# A nanobody against the sheet face of ribosomal protein bS6

The nanobody in this study covers the β-sheet of bS6, a protein of the bacterial small ribosomal subunit. This surface offers hydrophobic side chains among charged ones, a strand whose backbone is available for pairing, and a neighbouring helix.

Target sequence: MRNYEVIFIIHPELDETASTALIEKVQGWITGAGGTVEKTDVWGKRTMAYSIRKQREGNYVYMQVAMPPAFVNELSTNLRLTEPVLRYLITAIG

Starting nanobody: QVQLVESGGGLVQAGGSLRLSCAASGFTSSIGYMAWYRQAPGKQRELVAAIVFDDVIYYADFVKGRFTISRGNAKNTVYLQMNSLSVEDTAVYYCATSVAVSEGGYDAYWGQGTQVTVSS

Backbone model:
């Protein structure tokens, strides 16, 4: 297991219920790989300096997780393929 | 080699202000975020403020509008202006950055920290 910070940006038109379901889905991917989600912090809607898919806003989610390094590429692929996710960042903690 | 150097910490009375600086160098690829964390004795390190994707600014709830994160004219410098300080803000403050190593994947780098002490 290694510690990571995961940040992903959810399409601003996704309502709160659907956003919560998406967050829980991401948590489930991590726990399904034998990891743990130590903290989830919903940062809320933020204005972006540049448009992403014609959106100037996004709902930012921050997670602190422990997961196998071998799972990182799969998590990245899952986030990239998830339509409401505009952008994501997976940072290995030191 | 990525290096982060914090400065600006010190002793200040409650209600006072400090400005922290972080100079970063040695980047080999793009930056995901630049951020300030803090760690008080006996507590876990916590995120204070971040600039994500050189664009979006985040503040933790406890900041309550008192702190401002900003960049210097050189893109590798970040500041934290801390106003209306209280004793609960006493901590070691760390500068951190994430640097890309793959699509969507980043490694974190940390400074040594700067002590902020708020006396009543």

Numbering is sequential along each chain and follows no antibody scheme. Binding has not been measured; all structures and outcomes here are computed predictions.

At the start, the binder's CDR2 lies over target I7, I9, W43 and Y60, while its CDR3 pairs with the backbone of target I90 and A92. Binder Y33 and Y37 hydrogen-bond to target E5. Each mutant is made from, and compared with, the best design so far, called the reference. Substitutions are always in the binder.

## 1. G104->F

In summary, G104->F is predicted to be a neutral change. This CDR3 position gives up a backbone hydrogen bond with target I90 and lays a ring against N73 and S76 of the target helix. Gains and losses may cancel, and the reference stands.

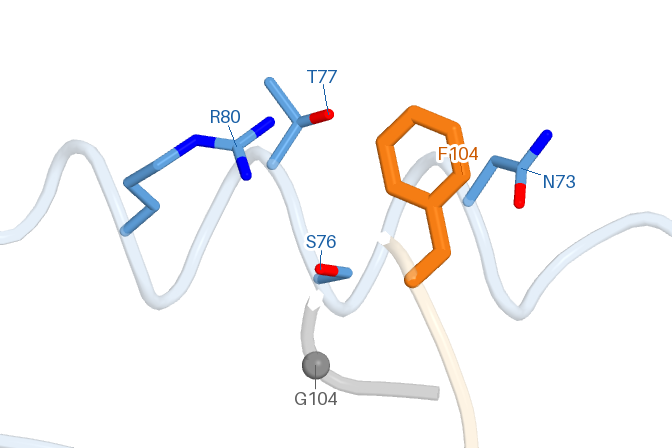
G104->F near target N73 and S76, with the old binder laid onto the new pose (old side chain gray, new one orange, target residues blue). Throughout, dashed lines are the polar contacts of just the one model drawn; the text goes by what most predictions agree on, which may be fewer bonds.

## 2. Y33->H

With Y33->H, predicted binding persists essentially unchanged, and the reference is kept. The CDR1 tyrosine hydrogen-bonds to target E5 and rests on L89 and T91, all of which histidine only grazes. New framework contacts with target E5 and Y62 may compensate.

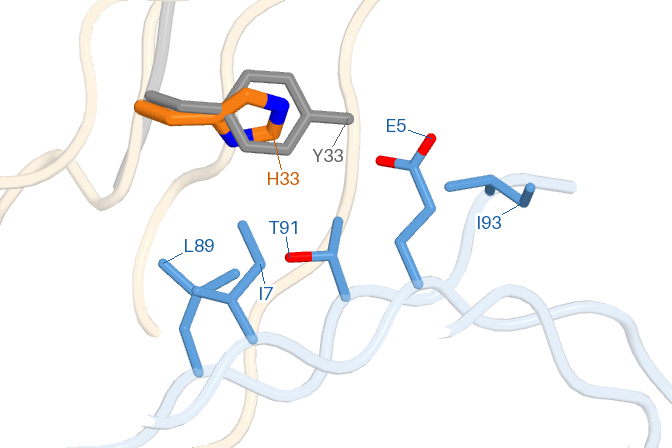
Y33->H beside target E5, L89 and T91.

## 3. Y106->W

Y106->W is expected to leave the binder holding the target far less tightly. In CDR3, tyrosine lies against target L89, I90 and T91 while its backbone pairs with that strand. The mutant cannot be placed reliably, perhaps because the indole is too bulky for the site.

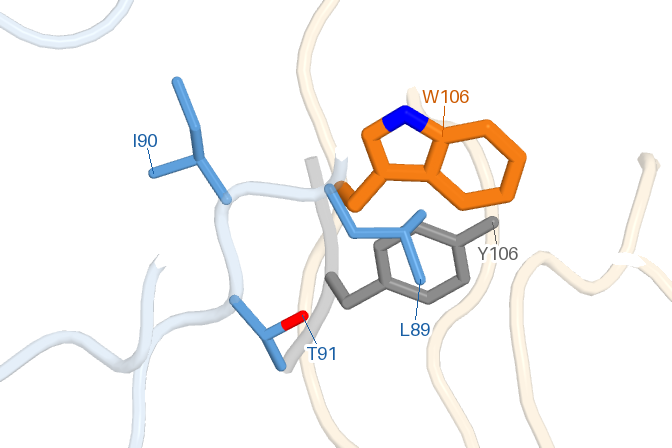
Y106->W with target L89, I90 and T91.

## 4. V56->G and G104->N

The prediction for V56->G with G104->N is an improvement, and this mutant becomes the reference. In CDR2, glycine exchanges valine's contacts with target R46, M48 and Y60 for a backbone hydrogen bond to Y60. The asparagine amide suits the polar target residues N73, S76 and R80, hydrogen-bonding to each, and binder D55 gains a salt bridge with target R87. Neither substitution can be credited alone.

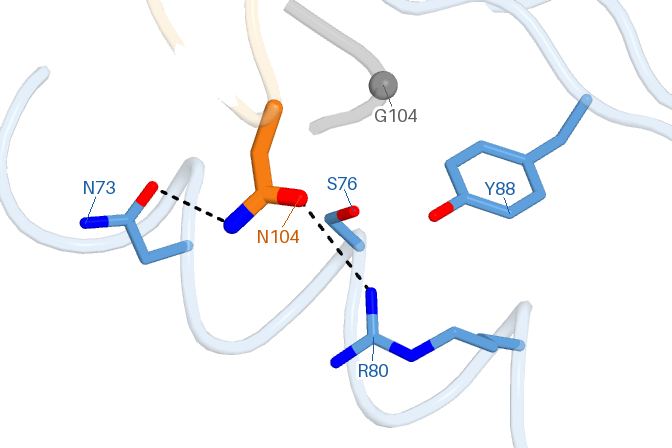
G104->N among target N73, S76, R80 and Y88, with the old binder laid onto the new pose.

## 5. Y58->E and Y59->W

With Y58->E and Y59->W in CDR2, modelled binding deteriorates sharply. Glutamate still touches target W43, the new tryptophan only brushes target R46, and binder G56 loses its bond to target Y60. A carboxylate is plausibly a poorer partner for W43 than a ring, though either substitution could be responsible.

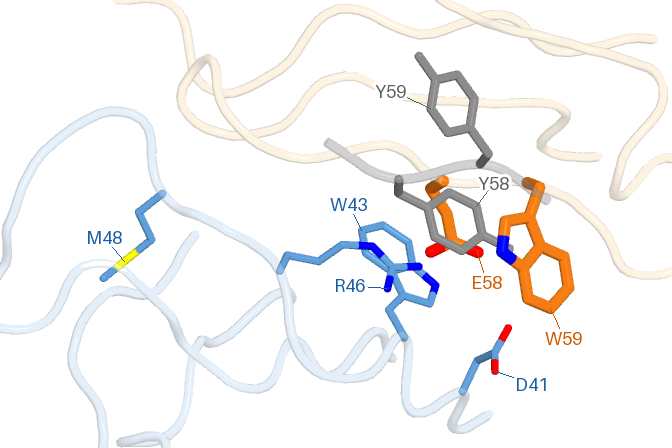
Y58->E and Y59->W near target D41, W43 and R46.

## 6. Y33->T

Y33->T is predicted to loosen binding. Threonine scarcely reaches target I7 and L89, and it lacks tyrosine's bond to target E5. Histidine also loses that bond, without penalty in the starting design, so the missing ring may matter more.

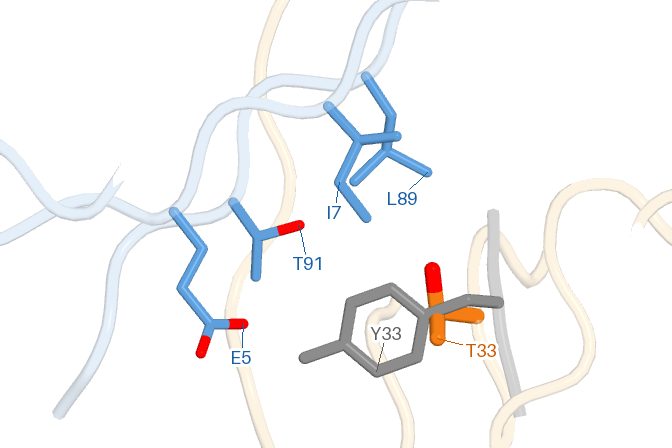
Y33->T with target E5, I7, L89 and T91.

## 7. V52->F and I57->F

Together, V52->F and I57->F amount to a predicted setback. In CDR2, F52 keeps contact with target I7 and Y60 but loses W43, while position 57 stays peripheral. The pose shifts and binder D55 loses its salt bridge, suggesting that a ring may crowd the space valine fills.

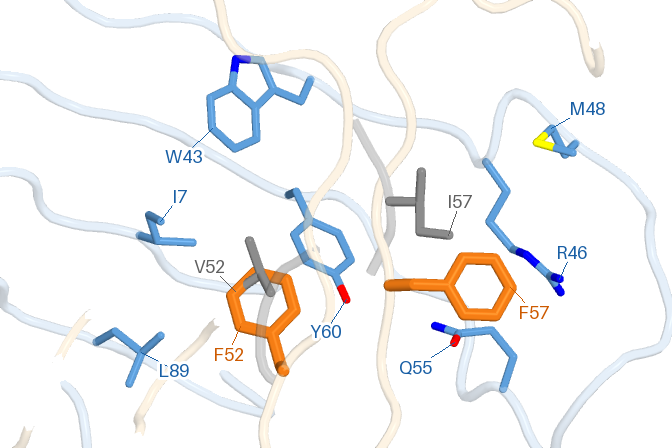
V52->F and I57->F near target I7, W43, R46 and Y60.

## 8. N104->Q and Y106->V

For N104->Q with Y106->V, computed binding deteriorates relative to the reference. The longer glutamine touches target N73 but makes none of asparagine's hydrogen bonds. Valine preserves the strand pairing without covering target L89 and T91, and the binder moves. Either loss could contribute.

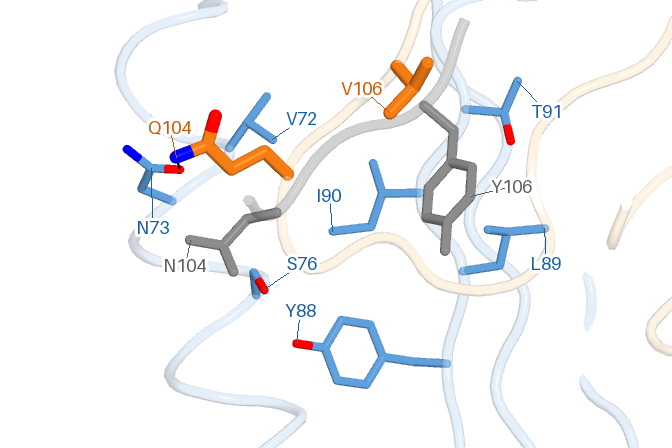
N104->Q and Y106->V with target N73, S76, L89 and T91.

## 9. S98->D and D107->E

S98->D with D107->E is expected to leave binding far weaker. In the reference CDR3, S98 sits against target T91 and D107 hardly meets the target. The mutant has no dependable placement; one possible cause is the cost of confining a carboxylate beside T91.

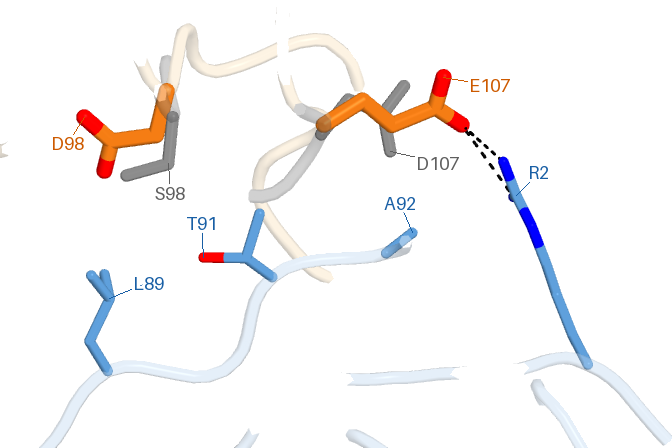
S98->D and D107->E near target R2, T91 and A92.

## 10. G56->S and Y58->R

The computed result for G56->S with Y58->R is a large setback. Serine hydrogen-bonds to target Y60, while arginine lies along target W43 and Y60 and bonds to the backbone of target G58. The pose shifts, but these reasonable-looking contacts do not explain the loss.

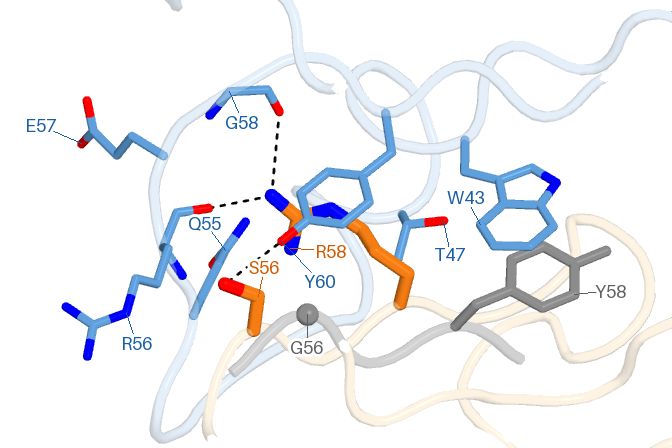
G56->S and Y58->R with target W43, G58 and Y60.

## 11. I57->K

With I57->K, predicted binding stays about the same, and the reference is retained. This peripheral CDR2 position gains a backbone hydrogen bond to target R46, while binder D55 and G56 lose their bonds to target R87 and Y60. The exchange appears even.

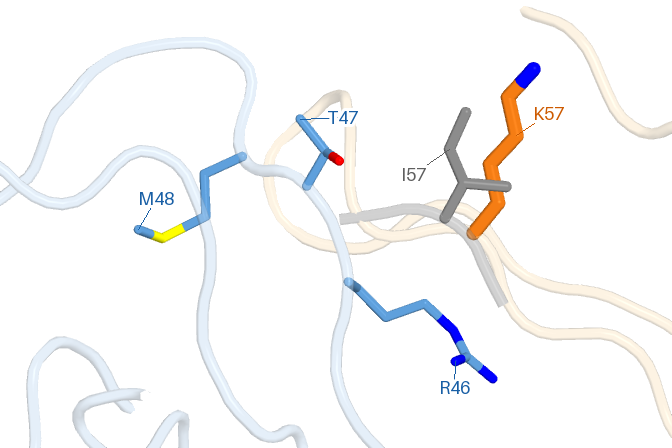
I57->K beside target R46, T47 and M48.

## 12. A108->R

A108->R is predicted to tighten binding, and it enters the reference. This CDR3 residue keeps its backbone pairing with target A92, but now also stretches over target T91 and I93 and forms a salt bridge with E5. A long, positively charged side chain seems well matched to that surface. Binder S98 gains a hydrogen bond to target T91, while binder Y33 leaves target E5, L89 and T91 for I7.

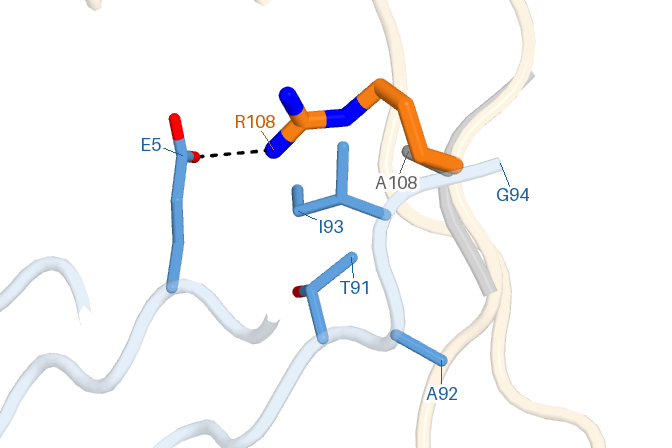
A108->R with target E5, T91, A92 and I93.

## 13. A50->R and N104->V

In summary, A50->R with N104->V is a large predicted setback. The mutant's position on the target is uncertain. Valine cannot reproduce asparagine's hydrogen bonds to target N73, S76 and R80, and arginine adds bulk and charge at a CDR2 site with no stable target contact. Their effects cannot be separated.

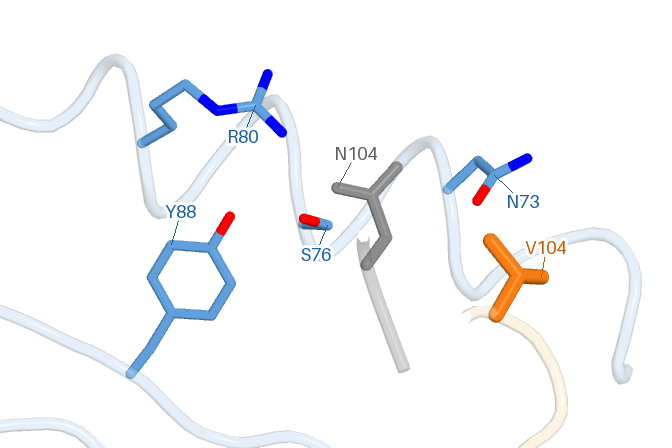
N104->V near target N73, S76 and R80, with the mutant laid onto the earlier design's pose.

## 14. G105->L

With G105->L, modelled binding improves, and the mutant becomes the reference. Where glycine only skims target I90, leucine settles against both V72 and I90, probably burying hydrophobic surface between helix and sheet. Its CDR3 neighbour N104 trades hydrogen bonds with target N73 and S76 for bonds to target Y88 and the I90 backbone.

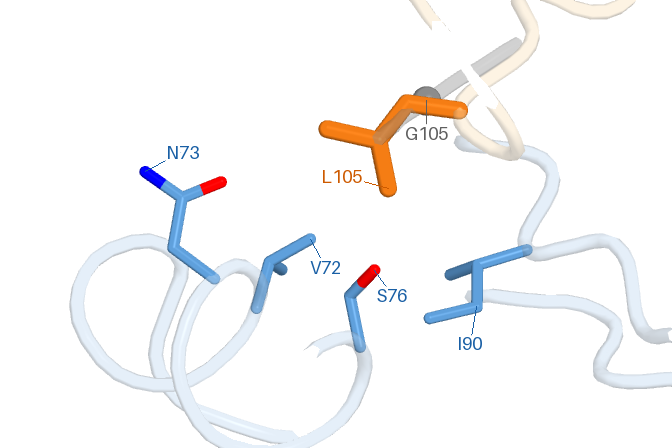
G105->L beside target V72 and I90.

## 15. D55->S and R108->K

D55->S with R108->K is expected to weaken binding greatly. Serine touches target M48 and A49, whereas aspartate makes little contact, and lysine keeps arginine's partners, including target E5. Binder S98 loses its hydrogen bond to target T91, but the contacts do not clearly account for so large a decline.

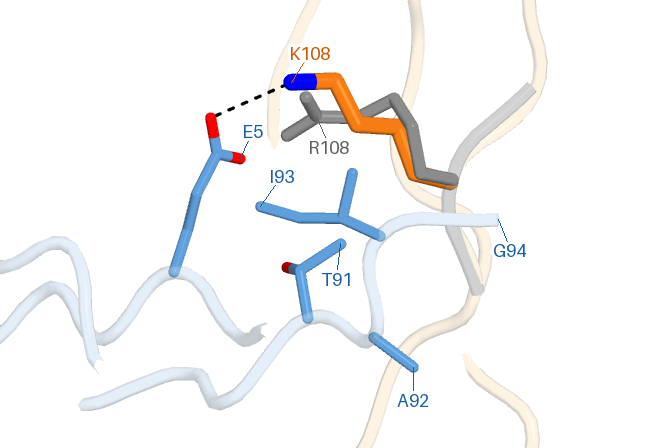
R108->K with target E5, T91 and I93.

## 16. Y106->M

The prediction for Y106->M is a setback. Methionine retains both the strand pairing and the contacts with target L89 and T91. Since the tryptophan and valine mutants also fare worse, tyrosine's particular size and flat shape probably suit this site.

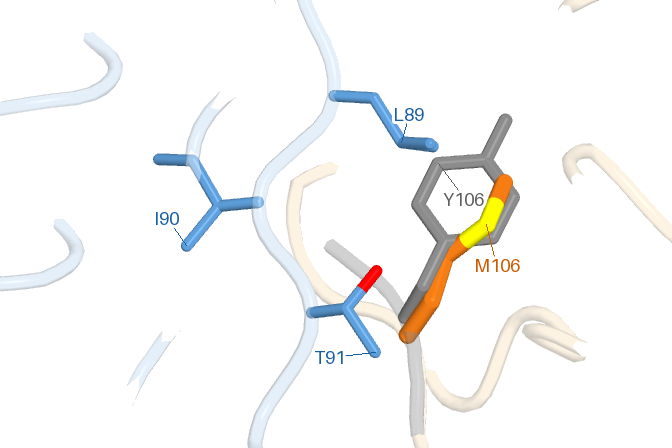
Y106->M against target L89, I90 and T91.

## 17. G56->A and N104->G

With G56->A and N104->G, computed binding is about unchanged, and the reference stands. Alanine adds contact with target R46 and Y60; glycine loses target Y88 but keeps the backbone bond to I90. Either the asparagine side chain now matters little, or the two effects offset each other.

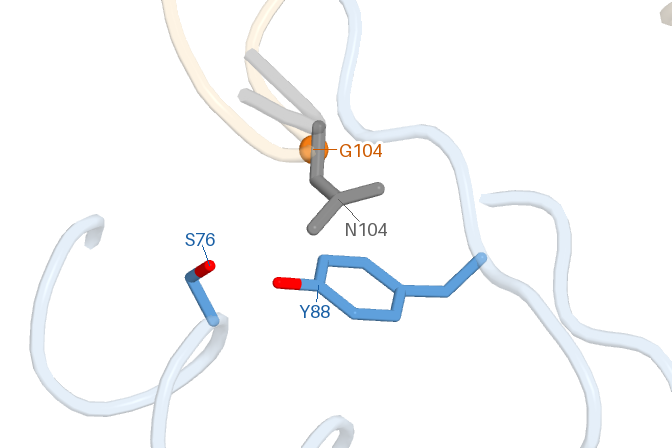
N104->G near target S76 and Y88.

## 18. S98->N

S98->N is predicted to leave the binder less tightly bound. Both residues touch and hydrogen-bond to target T91, so the contacts offer no explanation. Taken with the earlier aspartate mutant, the result suggests limited room at this CDR3 position.

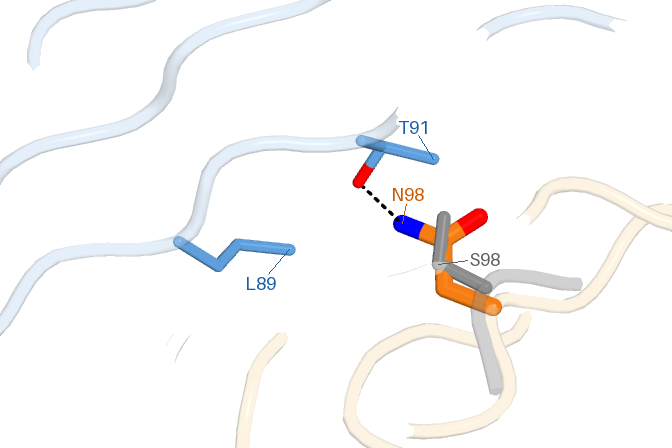
S98->N beside target L89 and T91.

## 19. R108->A

The computed result for R108->A is a large setback. Backbone pairing with target A92 survives, but the salt bridge to target E5 and the contacts with T91 and I93 vanish, as does binder S98's hydrogen bond. Binder Y33 regains its bond to E5, evidently an inadequate replacement. This reversal supports a major role for the arginine side chain.

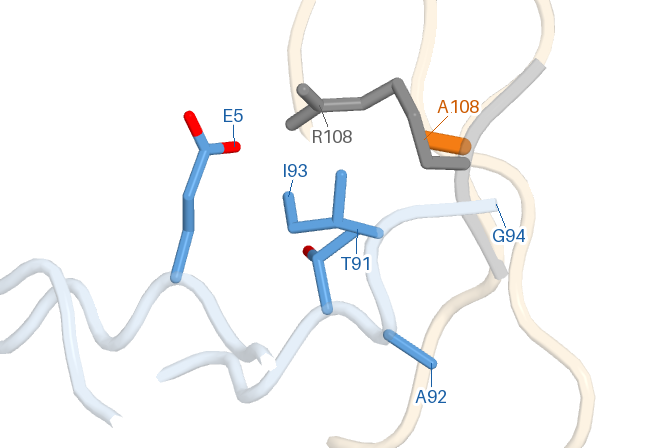
R108->A with target E5, T91, A92 and I93.

## What this surface asks of a binder

The best design is mutant 14, which carries V56->G, G104->N, G105->L and A108->R. It is predicted to bind far better than the starting nanobody, and its interface is modelled with confidence.

Final nanobody: QVQLVESGGGLVQAGGSLRLSCAASGFTSSIGYMAWYRQAPGKQRELVAAIVFDDGIYYADFVKGRFTISRGNAKNTVYLQMNSLSVEDTAVYYCATSVAVSENLYDRYWGQGTQVTVSS

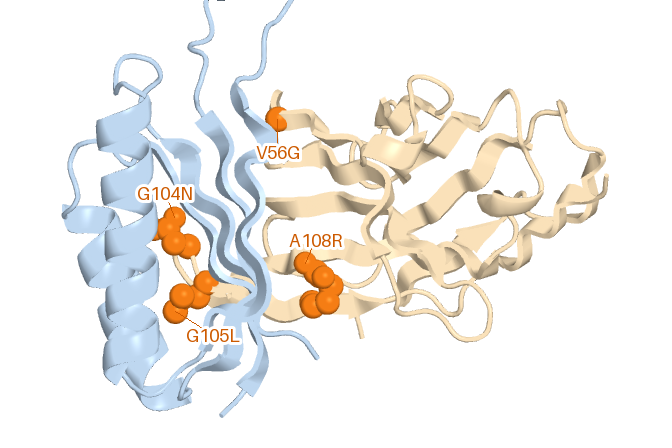
The final complex, with the target pale blue, the binder pale orange and the side chains that differ from the start as orange spheres.

The predictions favor a CDR3 that pairs with the backbone of target I90 and A92 and surrounds that pairing with well-fitted side chains. Leucine at binder position 105 covers target V72 and I90, tyrosine at 106 covers target L89 and T91, and arginine at 108 reaches target E5. A small serine suits position 98. Position 104 is more permissive, with phenylalanine and glycine each appearing in a neutral mutant.

Across the sheet, the predictions favor keeping binder V52 compact, Y58 aromatic beside target W43, and a ring at position 33, although the evidence for 52 and 58 comes from paired substitutions. Binder Y37, L47 and F53 also contact the target but are untested.

The predictions disfavor replacing binder Y106, enlarging S98 or shortening R108, and, less certainly, adding bulk at 52 or charge at 58. Keeping the same partners does not ensure the same predicted binding, as methionine at 106 and asparagine at 98 show.